Biochemist: How does an antibody grip a site where exposed loop backbone, leucines and an aspartate lie beside a helix bearing basic side chains? The target is bacterial small ribosomal subunit protein bS20.

Its sequence is: MPQHKSAEKRMRTSAEARIRNRQKRTRCRAAEKKVLSLADKPTAQVELAKVFALLDHMATKGLYHQNTTARIKAKLSRHVGSLQG

The starting antibody Fv is: VH: QVQLVQSGAEVKKTGSSVKVSCKASGYSFDSYNIHWVRQAPGQALEWMGHFVPHLDYIKYNDKFKGRVTLTVDRSMSTAYMELSSLRSEDTAMYYCKTNKKKYEYWGQGTMVTVSS VL: DIVMTQSPDSLAVSLGERATINCKSSQSLLNPKTGLSVLTWYQQKPGQPPKLLIYWASKRASGVPDRFSGSGSGTDFTLTISSLQAEDVAVYYCQNNLYIALTFGQGTKVEIK

A model of the two together, with the target as the first chain:
């Protein structure tokens, strides 16, 4: 039954994609929280660069809107900038 | 010059609340994260939480189990720490402070005495 | 949370002699990518807020005399006062400054013998 096999494959593949996308969002949110949890500017700058790469990937995959990634980047940059005068 | 000036000493009963103010001057209020720490007489410093004004982000020390509320009034360049359900062990000097690399500014401290 | 443990709890040292204070963290404060150990030392005199002495384990803050030095990395740190002066009588604290959830050592009281 080709249609039944195709429907089952599509359901399984969709469920797997949903899990991967949730994991990516979780990883991205964890990286954002790590930057915000850091008190040390040189350490936070390194982590900021990693979060920027993750946010760009999330936008490319359509998991985040470009406006969302821009707002998050701005917030994290202001935080890191405030860690030393 | 950067300066943090705190409200005056408080005497409170157990079960009540206290709200300590920390007025900042000499810098842009959004430029610094404000930390609150306390020190019971003869004891070590204890971190209570911080407020990140430019992100409206707050992190609390879980030890206080929701008894601490941090707020700000940007128009007054003032940070506030409110501690509710006061206990005798909350008797301490309460400080606001910045946390920058080689430049740290501390408020003068606010003594809070809790008695039954 | 990172637990900070100091030793000794108190220390009596003659004027002009060396004072040594140890601090151990329950987790490494070293960021291997930056090479920095993010530990802070404070001095606190009675009736005053703490004063910043050392940041990044070994860097003296502005206006701190050369007799104060910090050393160590990772989990083990030392504050040294090379020639104790009368004005150095105080309580000294180490602090985790890697994460915003700040944690402090219990303090070391330094007195003149």
């Amino acid at each position: 039954m080709p249609q039944h096999k195709s429907a089952e494959k599509r359901m399984r593949t969709s469920a797997e994609a949903r899990i991967r996308n949730r994991q990516k969002r979780t990883r991205c949110r964890a990286a954002e929280k790590k930057v915000l949890s850091l008190a040390d500017k040189p350490t936070a700058q390194v982590e900021l660069a990693k979060v920027f790469a993750l946010l760009d990937h999330m936008a490319t995959k359509g998991l985040y809107h470009q406006n969302t990634t821009a707002r998050i980047k701005a917030k994290l940059s202001r935080h890191v900038g405030s860690l030393q005068g | 010059q950067v300066q943090l000036v705190q409200s005056g000493a408080e005497v409170k009963k157990t079960g009540s609340s206290v709200k300590v103010s920390c007025k900042a001057s000499g810098y842009s209020f959004d430029s610094y994260n404000i930390h609150w720490v306390r020190q019971a007489p003869g004891q070590a410093l204890e971190w209570m939480g911080h407020f990140v004004p430019h992100l409206d982000y707050i992190k609390y020390n879980d030890k206080f189990k929701g008894r601490v509320t941090l707020t700000v009034d940007r128009s007054m360049s003032t940070a506030y720490m409110e501690l509710s359900s006061l206990r005798s062990e909350d008797t301490a000097m309460y400080y606001c402070k910045t946390n920058k690399k080689k430049y740290e500014y501390w408020g003068q401290g606010t003594m809070v005495t809790v008695s039954s | 949370d990172i637990v900070m443990t100091q030793s000794p709890d108190s220390l009596a040292v003659s004027l002009g002699e060396r004072a040594t204070i140890n601090c151990k963290s329950s987790q490494s404060l070293l960021n291997p990518k930056t090479g920095l150990s993010v530990l802070t030392w404070y001095q606190q005199k009675p009736g005053q807020p703490p004063k910043l002495l050392i940041y990044w384990a070994s860097k003296r803050a502005s206006g701190v005399p050369d007799r104060f030095s910090g050393s160590g990395s990772g989990t083990d740190f030392t504050l040294t006062i090379s020639s104790l002066q009368a004005e150095d009588v105080a309580v000294y604290y180490c602090q985790n400054n890697l994460y915003i959830a700040l944690t402090f050592g219990q303090g070391t009281k330094v007195e003149i013998k």

Structural biologist: It has to satisfy polar groups while covering nonpolar surface. All structures and outcomes here are computed, with no measurement behind them. Binder residues carry HC or LC for heavy or light chain, and unprefixed residues are the target's. Numbering is sequential along each chain, following no antibody scheme. Each trial is compared with the reference, the best design so far.

Biochemist: In which direction does HC L55->F/LC T34->S/LC L36->I shift predicted affinity?

Structural biologist: Downward; predicted affinity drops. HC F55 lies against R78 and S82, where leucine only grazes R78. However, LC S34 gives up a faint contact with P42, and LC Y99 and LC I100 lose packing along S37 to A39. Neither residue at LC 36 has a steady partner. The loss along that stretch may outweigh the gain.

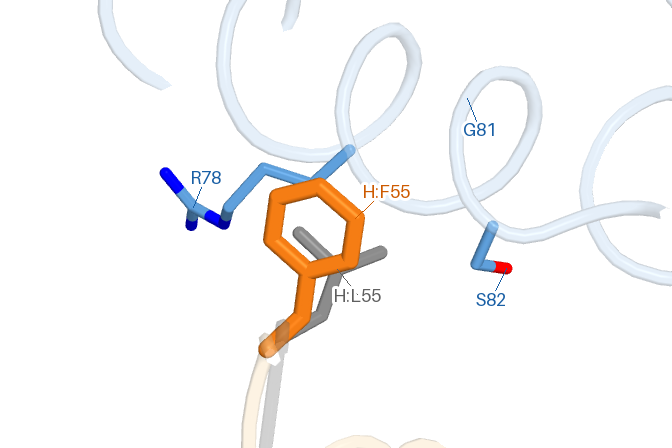
HC L55->F near target R78, G81 and S82, with the old binder overlaid on the new pose, the old side chain gray, the new orange and target residues blue. These views use one predicted model apiece and draw its polar contacts as dashes; the discussion ignores those that don't recur across predictions.

Biochemist: Is weaker binding predicted for HC S31->N/LC N31->G/LC V38->I?

Structural biologist: No, comparable binding is predicted, so the reference stays. HC N31 adds a backbone hydrogen bond with Q84, while glycine at LC 31 removes the amide that bonds to T43. LC I38 rests against D40 as valine does, and LC I100 slips off L38. Gains and losses plausibly cancel.

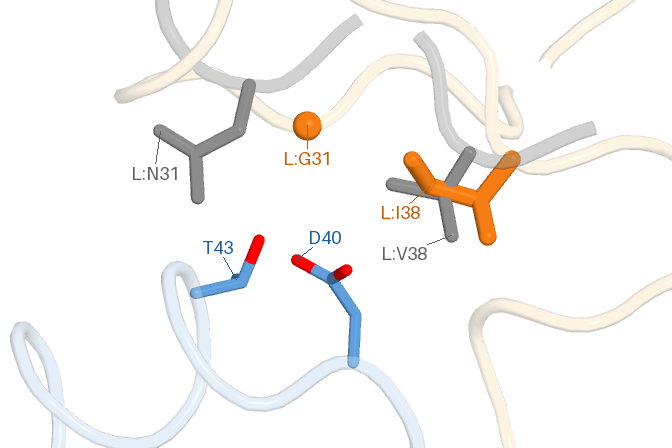
LC N31->G/LC V38->I beside target D40 and T43.

Biochemist: What does HC Y57->V/LC L98->Y do to modelled binding?

Structural biologist: Decline, as modelled. HC V57 loses tyrosine's light touch on L36. LC Y98 keeps leucine's contacts with L38 and T43 and its backbone bond to A39, but nearby LC I100 loses its packing against L38 and A39. The larger ring may unsettle that loop.

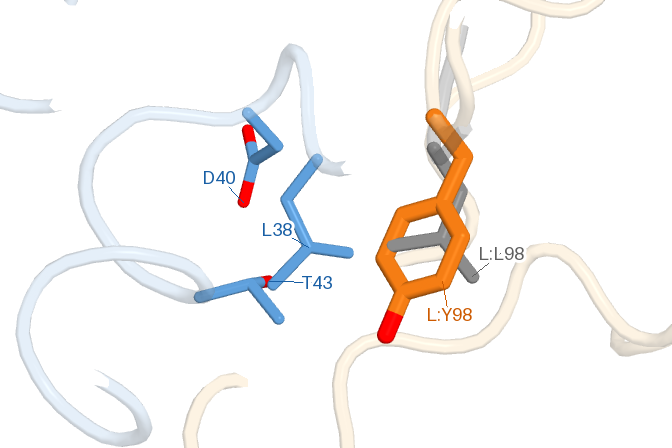
LC L98->Y with target L38, D40 and T43.

Biochemist: Which way does computed affinity move with HC L55->F/HC Y57->W/LC L98->I?

Structural biologist: Sharply downward, by prediction. No reliable pose emerges, so the new contacts are unknown. In the reference, LC L98 sits against L38 and T43 and pairs its backbone with A39. Isoleucine's branch near the backbone might disturb this, but the enlarged CDR-H2 residues could also be responsible.

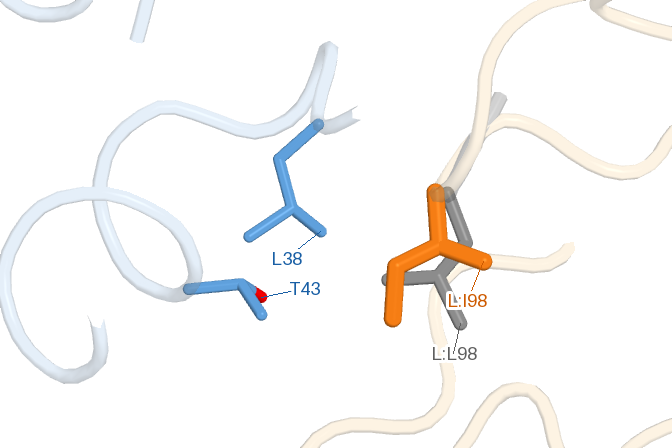
LC L98->I with target L38 and T43.

Biochemist: Is LC K33->R/LC V38->Y/LC Y99->F expected to bind less well than the reference?

Structural biologist: Yes, much weaker binding is expected, and the complex cannot be placed with confidence. The original residues all touch the target: LC K33 at V46, LC V38 at D40, and LC Y99 at S37 and L38. Tyrosine may crowd D40, though that is conjecture.

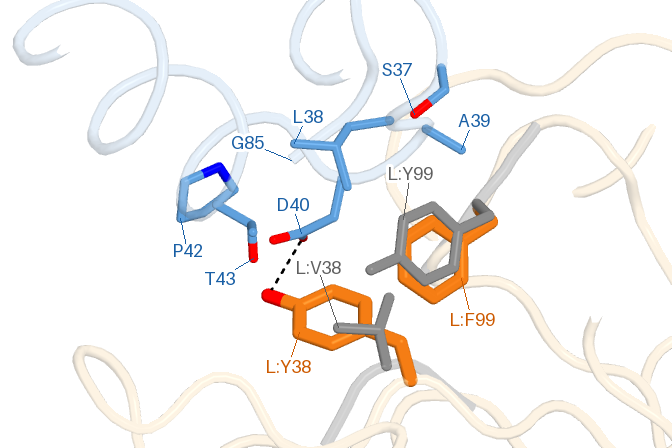
LC Y99->F/LC V38->Y around target S37 to D40, P42, T43 and G85.

Biochemist: What word describes the effect of HC K100->Y/HC K101->G/LC I100->T?

Structural biologist: Decline is the prediction. HC Y100 hydrogen-bonds to D40, HC N33 bonds to S82, and HC G101 has no steady contact; both original lysines merely brush Q84. LC T100 adds a bond to the S37 backbone but loses isoleucine's packing against L38. Extra hydrogen bonds may not repay lost nonpolar contact, since polar groups must shed water to form them.

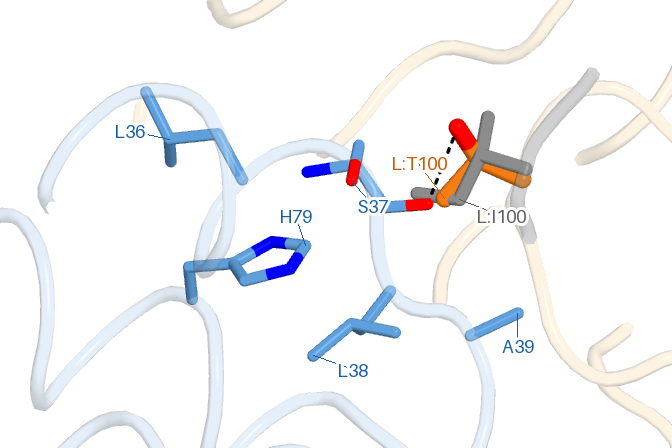
LC I100->T beside target L36 to A39 and H79.

Biochemist: Where does HC L55->W/HC N99->V/LC Y99->E take predicted affinity?

Structural biologist: Downward, in the computed comparison. HC W55 lies against R78 and bonds to its backbone, and HC V99 gains contact with Q84. But LC E99 only skims S37 to A39, where tyrosine packs against S37 and L38. A carboxylate probably covers that leucine poorly, although its effect is not isolated.

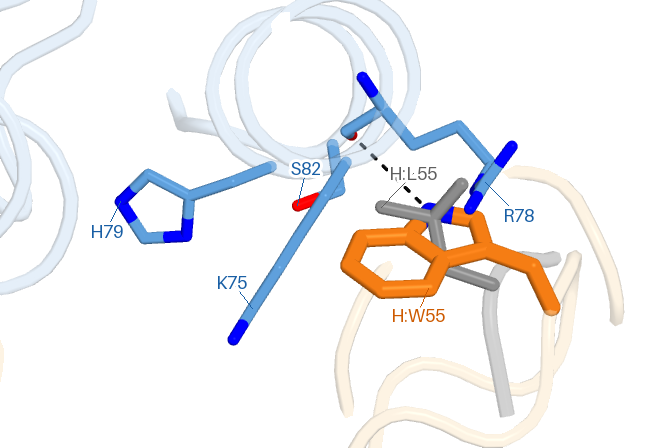
HC L55->W near target K75, R78, H79 and S82, with the old binder overlaid on the new pose.

Biochemist: Is HC K101->G/LC N97->S expected to weaken binding?

Structural biologist: No, better binding is expected, and both substitutions enter the reference. HC G101 brushes G85 as well as Q84, while LC S97 stays at the fringe of A39 and D40. The clearer gains are indirect: HC N33 bonds to S82 and HC N99 settles against Q84. Smaller side chains may let the loops seat better.

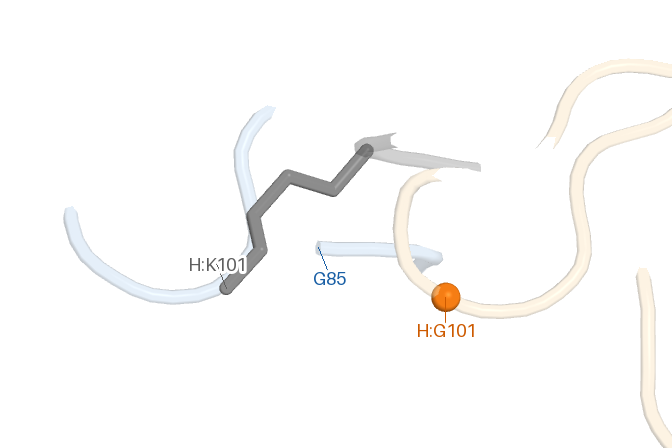
HC K101->G near target G85, with the old binder overlaid on the new pose.

Biochemist: Give me a verdict on LC V38->P.

Structural biologist: Improvement, as predicted, and proline is carried forward. Like valine, it rests against D40, but now LC T34 packs against P42 and LC L98 gains a backbone bond with D40. This lone substitution earns the credit, perhaps because its compact ring restrains CDR-L1 and positions the neighbors.

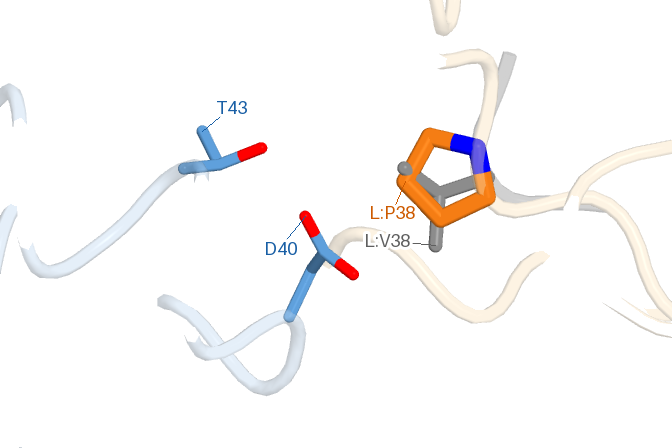
LC V38->P with target D40 and T43.

Biochemist: In which direction does HC N33->R/LC N31->S/LC P38->D move modelled affinity?

Structural biologist: Steeply downward, the prediction says. HC R33 bonds to S82, and LC S31 trades packing against T43 for bonds to D40 and T43. Yet LC D38 puts a negative charge beside D40. LC W56 loses its bond to D40, and both it and LC L36 come away from P42. Charge repulsion is a likely contributor.

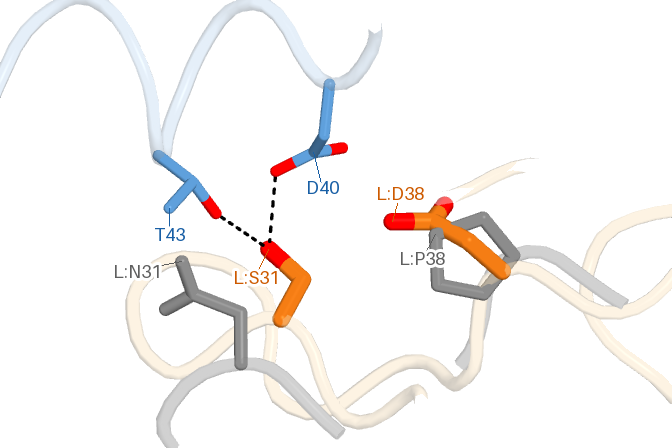
LC N31->S/LC P38->D near target D40 and T43, with the old binder overlaid on the new pose.

Biochemist: Is weaker binding expected for HC S31->T/LC S97->L?

Structural biologist: Yes, weaker binding is predicted. Both positions remain marginal, HC 31 near S82 and LC 97 near A39 and D40. Elsewhere, LC N31 loses packing with T43, LC T34 with P42, and LC L98 its backbone bond with D40. Leucine's bulk may displace the surrounding loops.

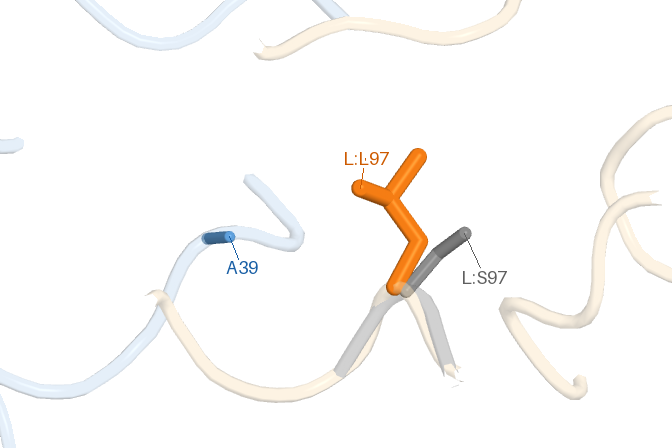
LC S97->L beside target A39.

Biochemist: How would you sum up HC N99->H/LC P38->G?

Structural biologist: A predicted decline. HC H99 keeps the Q84 packing and adds a backbone hydrogen bond there. The pose shifts, bringing HC N33 and HC V52 onto S82. Meanwhile LC G38 leaves D40, LC T34 and LC L36 leave P42, and the LC L98 bond to D40 disappears. Glycine probably lacks the body and stiffness to support this patch.

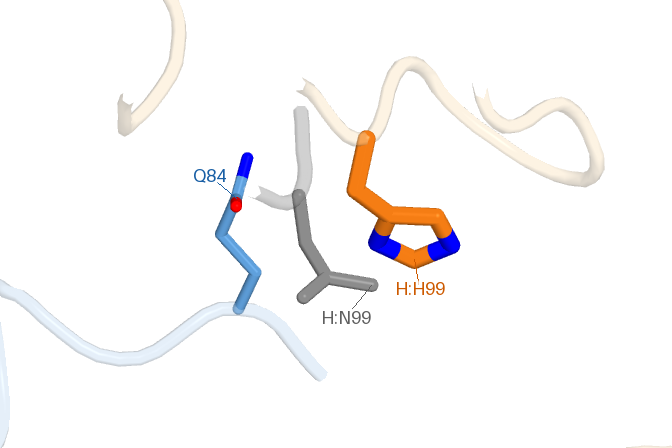
HC N99->H beside target Q84.

Biochemist: Which way does HC L55->M/LC K33->S push computed affinity?

Structural biologist: Neither way; predicted affinity is about unchanged, and the reference stands. Leucine at HC 55 contacts R78 and H79, whereas flexible methionine reaches L36, K75 and H79. The short LC S33 loses most of lysine's contact with V46. The effects may be small or may offset each other.

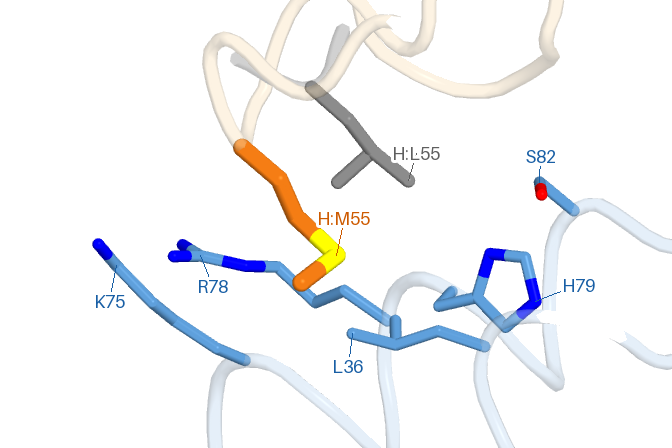
HC L55->M among target L36, K75, R78, H79 and S82.

Biochemist: Would LC L98->Y/LC Y99->Q/LC I100->H be expected to bind less well?

Structural biologist: Yes, far weaker binding is expected, with no trustworthy pose. In the reference, these CDR-L3 residues cover L38 and pair their backbone with S37, A39 and D40. Replacing them together with more polar side chains plausibly undermines both the packing and the backbone alignment.

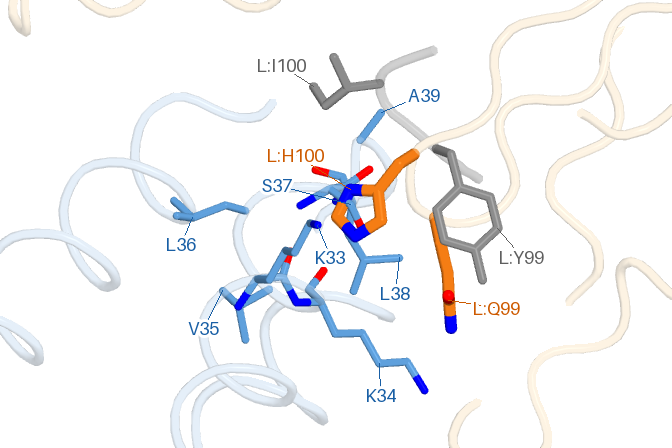
LC I100->H/LC Y99->Q near target K33 to A39, with the variant overlaid on the earlier design's pose.

Biochemist: What follows from HC S31->D/HC H54->V/HC E104->T?

Structural biologist: Improvement, by prediction, and all three join the reference. HC D31 forms a salt bridge with R78, where serine only grazes S82. HC V54 extends histidine's R78 contact to K75 and H79. HC 104 has no steady contact before or after. HC V52 gains H79 and HC K102 engages Q84 and G85, although LC L98 loses its D40 bond. Complementary charge beside compact packing seems to suit this helix, but the credit cannot be divided.

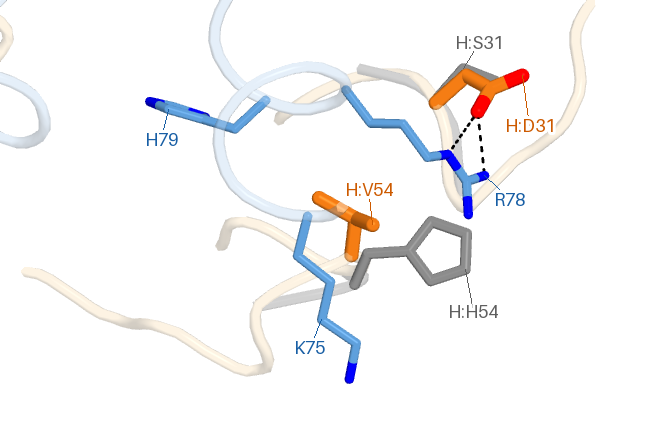
HC H54->V/HC S31->D near target K75, R78 and H79, with the old binder overlaid on the new pose.

Biochemist: Where does predicted affinity go with HC Y32->H/HC K102->Y?

Structural biologist: In neither direction, as computed, so neither substitution is kept. HC 32 still just brushes S82. HC Y102 preserves lysine's backbone hydrogen bond with Q84 and its contact with G85, suggesting that side-chain identity matters little there.

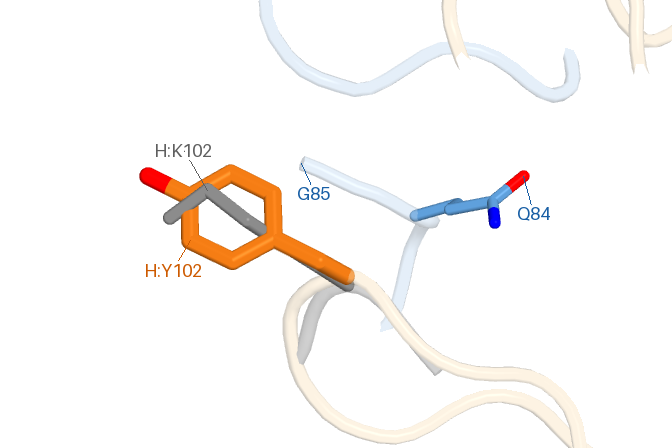
HC K102->Y with target Q84 and G85.

Biochemist: Would weaker binding be expected from HC L55->F alone?

Structural biologist: Yes, weaker binding is predicted. Phenylalanine keeps leucine's contacts with K75 and H79 and adds L36 and L76, yet HC K102 loses its packing against G85. The local contacts do not explain the decline; possibly the rigid ring alters how the heavy chain sits.

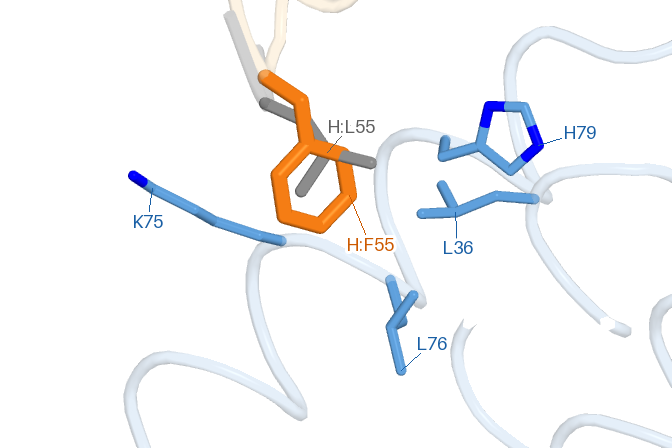
HC L55->F among target L36, K75, L76 and H79.

Biochemist: What is the word for HC L55->F/LC Y99->E?

Structural biologist: Decline, as modelled. HC F55 touches L36, K75 and L76, but both it and HC V54 lose H79. LC E99 gives up tyrosine's packing against L38 and only skims S37 and A39. Since phenylalanine is unfavorable alone, glutamate's share is uncertain.

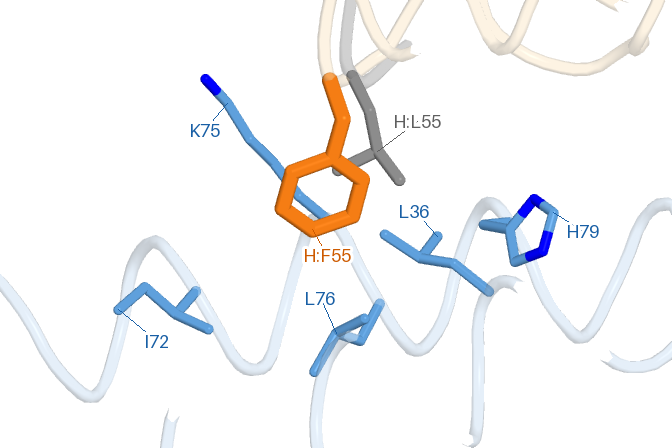
HC L55->F among target L36, I72, K75, L76 and H79.

Biochemist: Which design comes out best overall?

Structural biologist: The one carrying HC S31->D/HC H54->V/HC K101->G/HC E104->T/LC V38->P/LC N97->S. It is predicted to bind far better than the start, with a confidently modelled interface.

Its sequence is: VH: QVQLVQSGAEVKKTGSSVKVSCKASGYSFDDYNIHWVRQAPGQALEWMGHFVPVLDYIKYNDKFKGRVTLTVDRSMSTAYMELSSLRSEDTAMYYCKTNKGKYTYWGQGTMVTVSS VL: DIVMTQSPDSLAVSLGERATINCKSSQSLLNPKTGLSPLTWYQQKPGQPPKLLIYWASKRASGVPDRFSGSGSGTDFTLTISSLQAEDVAVYYCQNSLYIALTFGQGTKVEIK

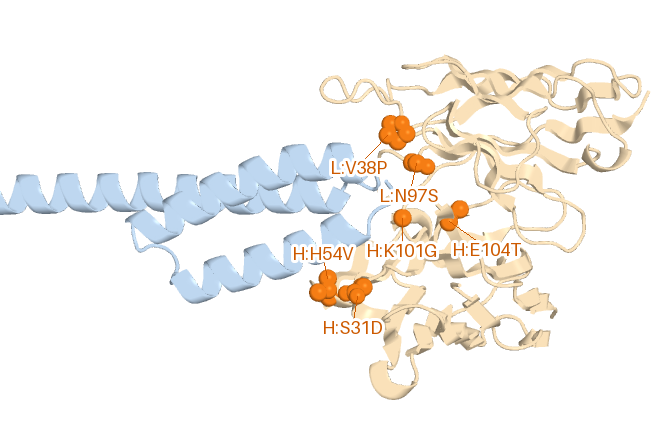
The whole final complex, with the target pale blue, the binder pale orange and side chains that differ from the start as orange spheres.

Biochemist: So what does this target want from a binder?

Structural biologist: The predictions favor hydrophobic cover for L38 from LC L98, LC Y99 and LC I100, with backbone pairing to S37 and A39. Beside D40 they favor proline at LC 38 and a small residue at LC 97. LC W56 and LC N31 supply hydrogen bonds to D40 and T43 respectively, and LC K33 lies against V46.

On the basic helix, they favor an acidic HC D31 facing R78, a polar HC N33 bonding to H79, and modest aliphatic side chains at HC 52, 54 and 55. HC Y57 covers L36, while HC N99, HC G101 and HC K102 hold the terminal Q84 and G85, partly through backbone bonds.

They disfavor phenylalanine at HC 55 and, less certainly because those substitutions come in groups, acid, glycine or a large ring at LC 38, bulk at LC 97, and polar replacements across LC 98 to 100. Added contacts alone do not assure better predicted binding, especially when the light chain's hold on S37 to T43 loosens.